# A nanobody against a RelE/StbE family toxin

The starting design is a nanobody (VHH) whose three CDR loops lie across helices and strands of its target, a type II toxin-antitoxin mRNA interferase toxin of the RelE/StbE family from Pseudomonadota.

Target sequence: MAKPFSLRWSRFSVADRLAIFDYLDERNPQAASANDLAIEKQIERLRRFPMLGKTGRIEGTRELMIKGTPYFVAYQLERSTVRILRILHTSQLWPPGSD

Starting design: QVQLVESGGGLVQPGGSLRLSCAASGSISVFLAAGWYRQAPGKQRELVAHIHASGRTKYADSVKGRFTISRDNAKNTVYLQMNSLKPEDTAVYYCNERPFLLDPDTGFYTLTKGSWGQGTQVTVSS

Predicted complex (target, then binder):
Amino acid sequence: MAKPFSLRWSRFSVADRLAIFDYLDERNPQAASANDLAIEKQIERLRRFPMLGKTGRIEGTRELMIKGTPYFVAYQLERSTVRILRILHTSQLWPPGSD
Amino acid sequence: QVQLVESGGGLVQPGGSLRLSCAASGSISVFLAAGWYRQAPGKQRELVAHIHASGRTKYADSVKGRFTISRDNAKNTVYLQMNSLKPEDTAVYYCNERPFLLDPDTGFYTLTKGSWGQGTQVTVSS
């Protein structure tokens, strides 16, 4: 296997992760923890398997469905870096402003 | 790099109180979550209390109502207030924190691997 990619998070994806945890924690703290762990573990796999996500709705991006959760990760590949752009619920409007 | 230093352990009588501190230092970071864990001799490390950036907390059943986790964001310090201590609380207490670290050149963040401190001994003895 080639060298793992570097993993970088946009400020929006950091905010998304925190907001998801906060939302779930109000309803079910165990689900909040389980979902957050799943998100992190599956995003981490992109370092070794950057093509795991499908071609994304926005040109130049890819999307990875986080198994066991209703969330997906929008990301892009640049050189040897995986750039995490957003973490969104599958029911959310994406791309933004598409009405 | 984030460096963690636990303090505040000691010897205390049953029913006593201690306040543990976990001070973090290093680069500009975004706090995601922190936890206090403990390990008694011959046992595995177990979660005691957890606090999320949202302010939400979680406790092991064995410490609910006696322990309180909190964070002072200005000091980058996480606390564990331990009241009504019992002999079974005797253990080495560790904190763990996983911040996002800003790369000012790119504006992107790196999630650090979980950082652990060296631990602080709490002994509850009659």

Numbering runs sequentially along each chain, without an antibody scheme. In the binder's CDR1, V30 rests on target V14. In CDR2, H52 meets target F21, and R56 forms a salt bridge with target D25. In CDR3, R98 and L111 engage target E40, while F100, F108 and Y109 cover the patch around target W9 and V14. Every structure and change in binding here comes from computation, not measurement.

Each mutant is compared with the baseline, the best design so far, and only mutations that improve on it are carried forward.

## Around the rim of the interface

Binder L32, in CDR1, only grazes target R17 and L18. The L32Y mutant ranks about level with the baseline. The tyrosine lies against both residues and target D36, and hydrogen-bonds to R17 and D36. These added contacts do not explain the unchanged rank.

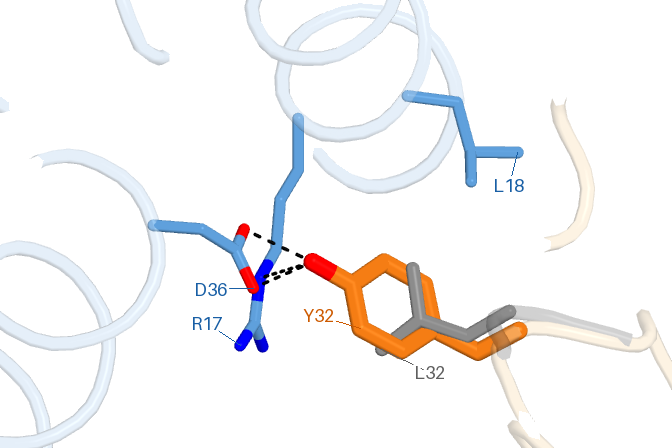
L32Y beside target R17, L18 and D36, with the old side chain gray, the new one orange and target residues blue. These views use one predicted model apiece and draw its polar contacts as dashes; the description keeps to bonds found in a majority of the models.

T110M changes a CDR3 residue in faint contact with target L7 and R8. It is predicted to be harmless, with no gain. Methionine settles against R8, perhaps too superficially to matter.

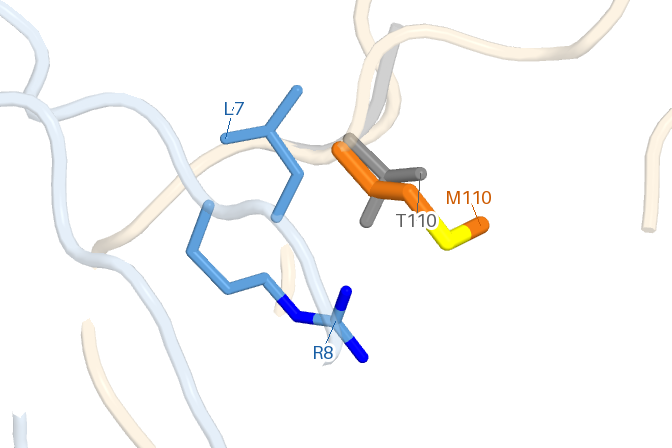
T110M with target L7 and R8.

In CDR2, S54F replaces a serine that just reaches target D22. This mutant ranks far lower and cannot be placed reliably on the target. A bulky, nonpolar ring may fit poorly beside this acidic stretch of helix.

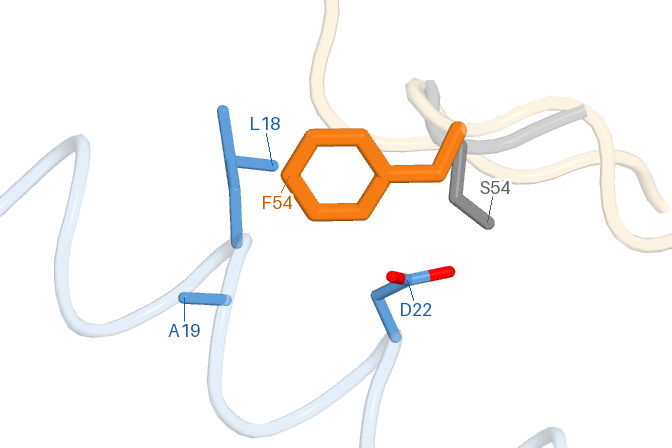
S54F laid onto the earlier design's pose, with target L18, A19 and D22.

Binder F108 lies against target R8, W9, S10 and R83. F108L leaves the ranking essentially unchanged. Leucine keeps all but the W9 contact, and binder R56 gains one with target F21, so the aromatic ring seems dispensable.

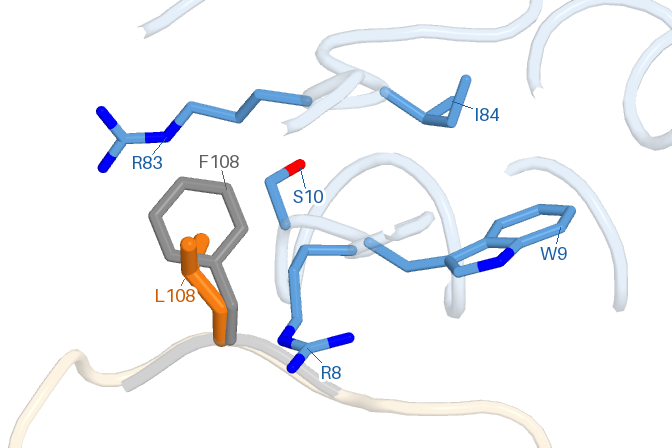
F108L with target R8, W9, S10, R83 and I84.

A53V enlarges a CDR2 residue that brushes target L18. The mutant is expected to be a weaker binder. Valine touches L18 just as lightly, so the contacts offer no explanation.

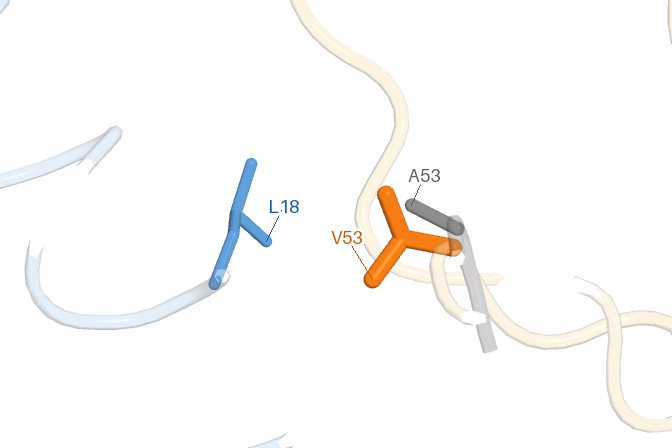
A53V with target L18.

## The helical surfaces at target V14 and E40

Binder V30 sits against target V14, and V30I lengthens it by one carbon. The mutation is predicted to be helpful and enters the baseline. Isoleucine keeps the same partner, probably filling the space beside that hydrophobic side chain more snugly.

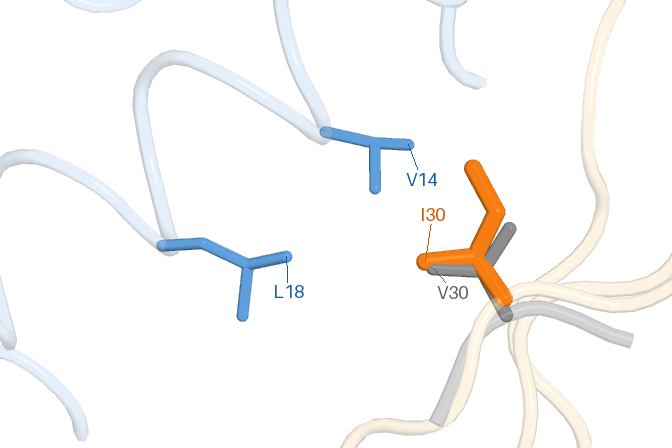
V30I with target V14 and L18.

L111K puts a positive charge where a CDR3 leucine leans on target E40. The mutant ranks far lower, with no dependable binding pose. Lysine could in principle pair with glutamate, but binder R98 already does, so the change may crowd like charges while sacrificing nonpolar contact.

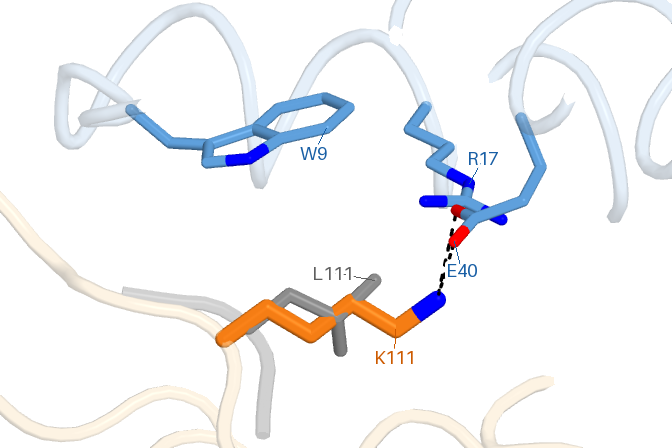
L111K with target W9, R17 and E40.

Back in CDR1, I30W replaces the isoleucine resting on target V14. It is predicted to be harmful, and the binder's placement becomes uncertain. Taken with V30I, this suggests room for a little extra bulk, but not an indole ring.

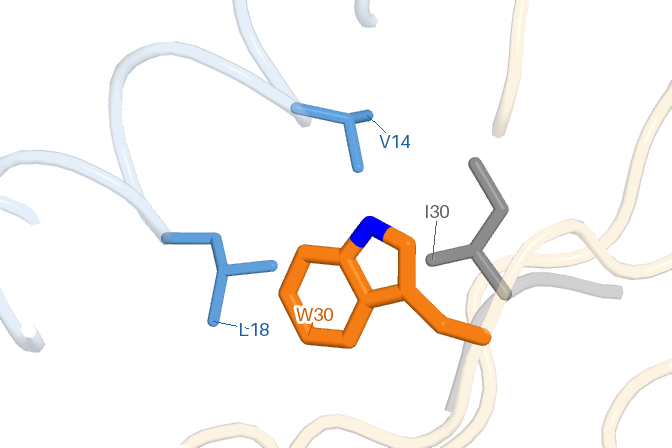
I30W with target V14 and L18.

## Across the F21 helix and the W9 strand

One mutant combines S54W, R56Y and F100Y. In the baseline, binder S54 now touches target F21, R56 contacts target F21 and P29 alongside its D25 salt bridge, and F100 covers target W9 and V14. The combination ranks far lower and yields no trustworthy complex. Losing the salt bridge and crowding position 54 are plausible causes, but this mutant cannot separate them.

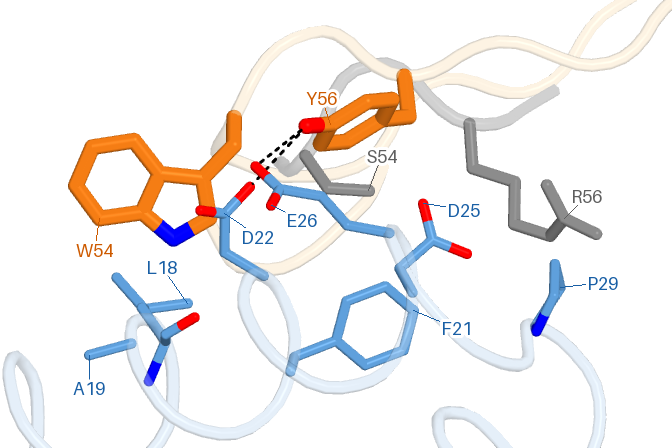
R56Y and S54W with nearby target residues, including F21, D22, D25 and P29.

F108L returns on the I30 baseline, where binder F108 reaches target L85 as well as R8, W9, S10 and R83. It is predicted to be harmless but no improvement. Leucine gives up only L85, again suggesting that a smaller hydrophobic residue suffices.

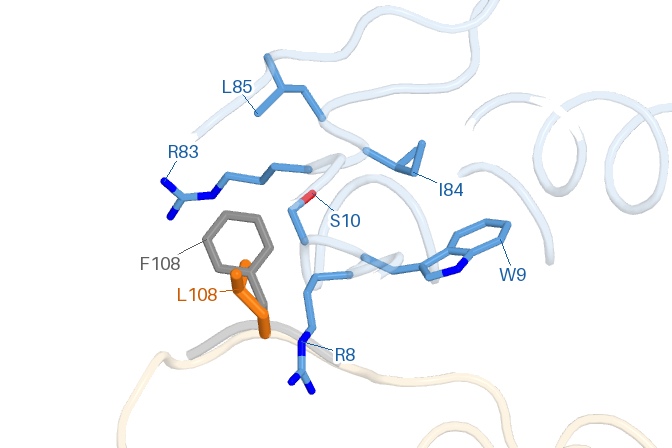
F108L with target R8, W9, S10, R83, I84 and L85.

L32K replaces the binder leucine that skims target R17 and L18. A much weaker binder is expected, and its position is unresolved. Since the larger tyrosine is tolerated here, repulsion from R17 is a likelier cause than size.

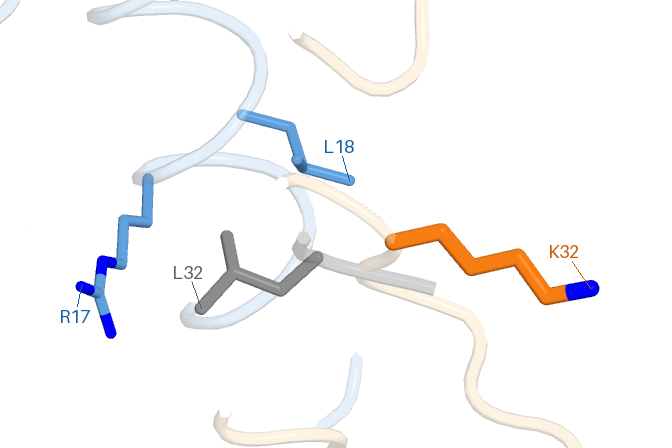
L32K with target R17 and L18.

S54A, F108Y and Y109T come together. Binder S54 touches target F21, and F108 spans the target patch around R8 and R83. Binder Y109 lies against target R11 and V14 and makes a backbone-to-backbone hydrogen bond with target W9. The set is predicted to be very harmful, leaving no reliable pose. Threonine retains the backbone groups but may cover much less surface, although no single mutation can be blamed.

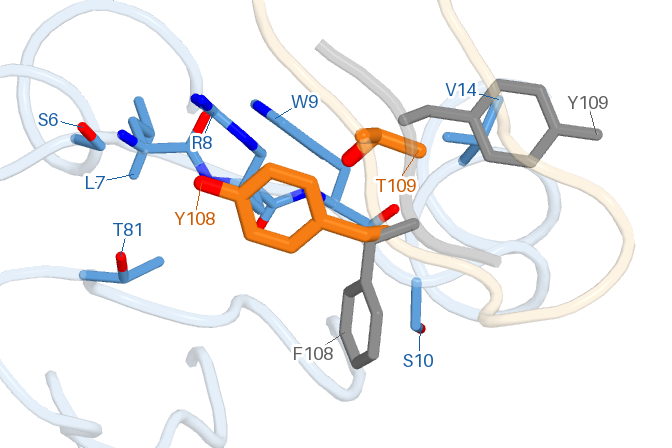
F108Y and Y109T laid onto the earlier design's pose, with target residues including R8, W9, S10 and V14.

H52F, F100V and L111Y alter the binder's contacts with target F21, with W9 and V14, and with E40, respectively. This mutant falls far lower in the ranking, and how it would dock is unclear. Shrinking one side chain while enlarging the others may spoil the overall fit, but their separate effects are unknown.

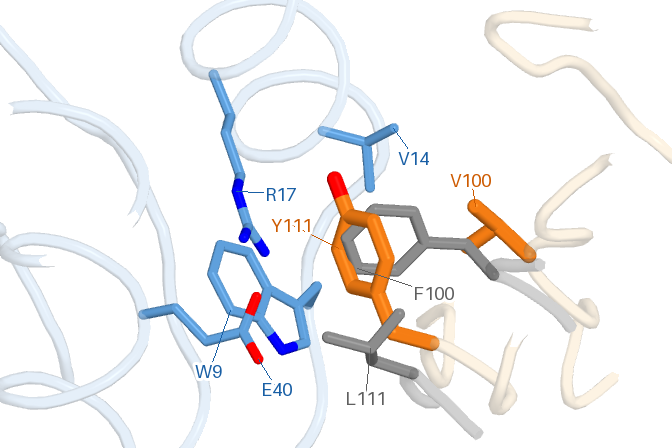
L111Y and F100V with target W9, V14, R17 and E40.

## Charged neighbors of target F21 and W9

S54N gives an amide to the binder position next to target F21. The mutant ranks higher and becomes the baseline. Asparagine keeps the F21 contact and hydrogen-bonds to target D22 and D25. A compact donor probably reaches these carboxylates better than serine, without the bulk of an aromatic ring.

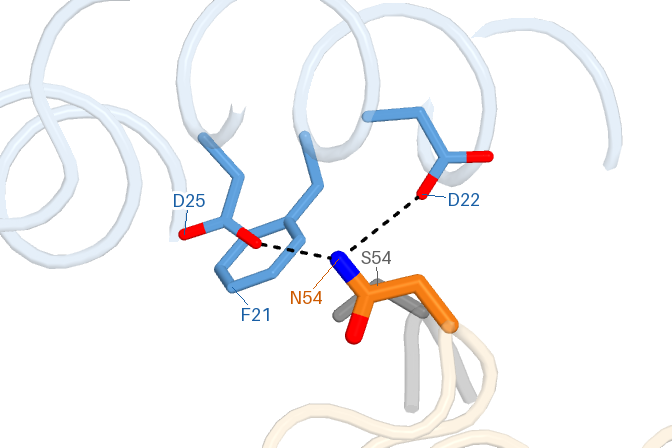
S54N with target F21, D22 and D25.

L32Y, P99L and F108W are combined next. Binder L32 lightly touches target R17 and L18, P99 has no consistent target partner, and F108 contacts target R8, W9, S10, R83 and L85. The mutant is expected to be a stronger binder, and all three mutations are kept.

Binder Y32 lies against target R17 and L18 and hydrogen-bonds to R17 and D36. W108 retains the phenylalanine's partners, L99 still lacks a steady one, and binder Y109 now also rests against target W9. Because L32Y alone was neutral on the starting design, the gain may involve the larger ring at 108, a change in CDR3 shape, or the mutations acting together.

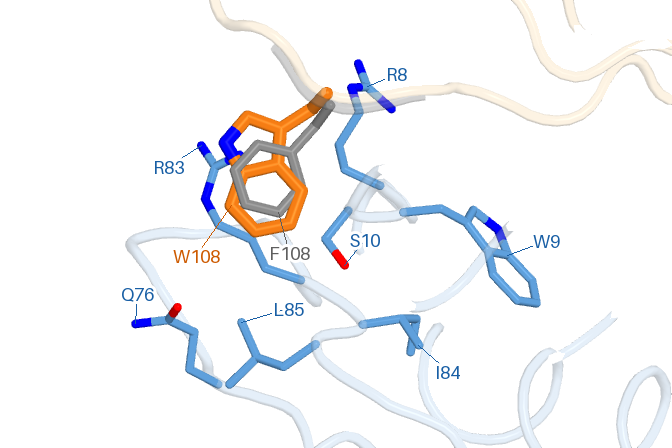
F108W with target R8, W9, S10, Q76, R83, I84 and L85.

F100Y adds a hydroxyl to the binder ring covering target W9 and V14. It ranks about the same, so F100 stays. Tyrosine preserves those contacts and hydrogen-bonds to target R17, a bond that may only repay the cost of removing water from the polar groups.

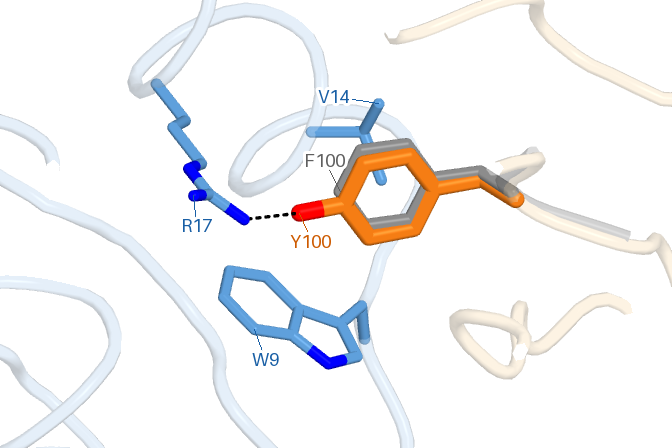
F100Y with target W9, V14 and R17.

## The interface as a whole

The best design carries V30I, L32Y, S54N, P99L and F108W. It ranks far higher than the start, and its interface is predicted with confidence.

Final design: QVQLVESGGGLVQPGGSLRLSCAASGSISIFYAAGWYRQAPGKQRELVAHIHANGRTKYADSVKGRFTISRDNAKNTVYLQMNSLKPEDTAVYYCNERLFLLDPDTGWYTLTKGSWGQGTQVTVSS

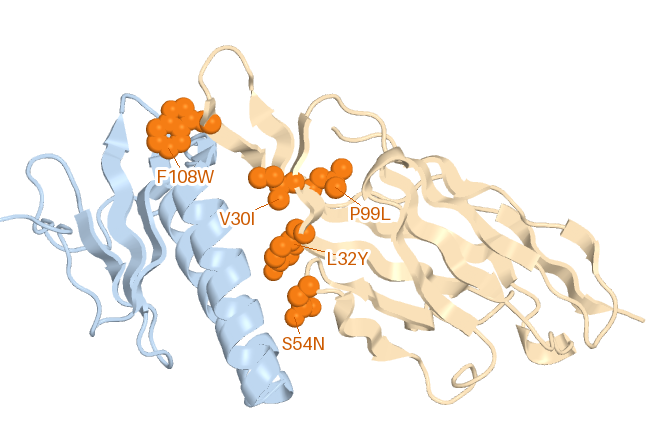
The final complex, with the target pale blue, the binder pale orange and side chains that differ from the start as orange spheres.

The predictions favor hydrophobic cover around target W9 and V14: isoleucine at binder position 30, phenylalanine or tyrosine at 100, and Y109 with its backbone bond. Position 108 accepts hydrophobic residues of varied size, with tryptophan supported only in combination.

Around that patch, they favor polar groups matched to the target's charges. Binder N54 donates hydrogen bonds to target D22 and D25, beside the contact of H52 with target F21, and Y32 links target R17 and D36. Binder R56 and R98 keep their salt bridges to target D25 and E40. Binder K113 ends up near the like-charged target R47, a possible liability left untested.

The predictions argue against lysine at binder positions 32 and 111, large rings at 30 and 54, and valine at 53. They favor modest, chemically matched additions at these close-fitting sites, and an extra modelled hydrogen bond does not by itself raise a design's rank.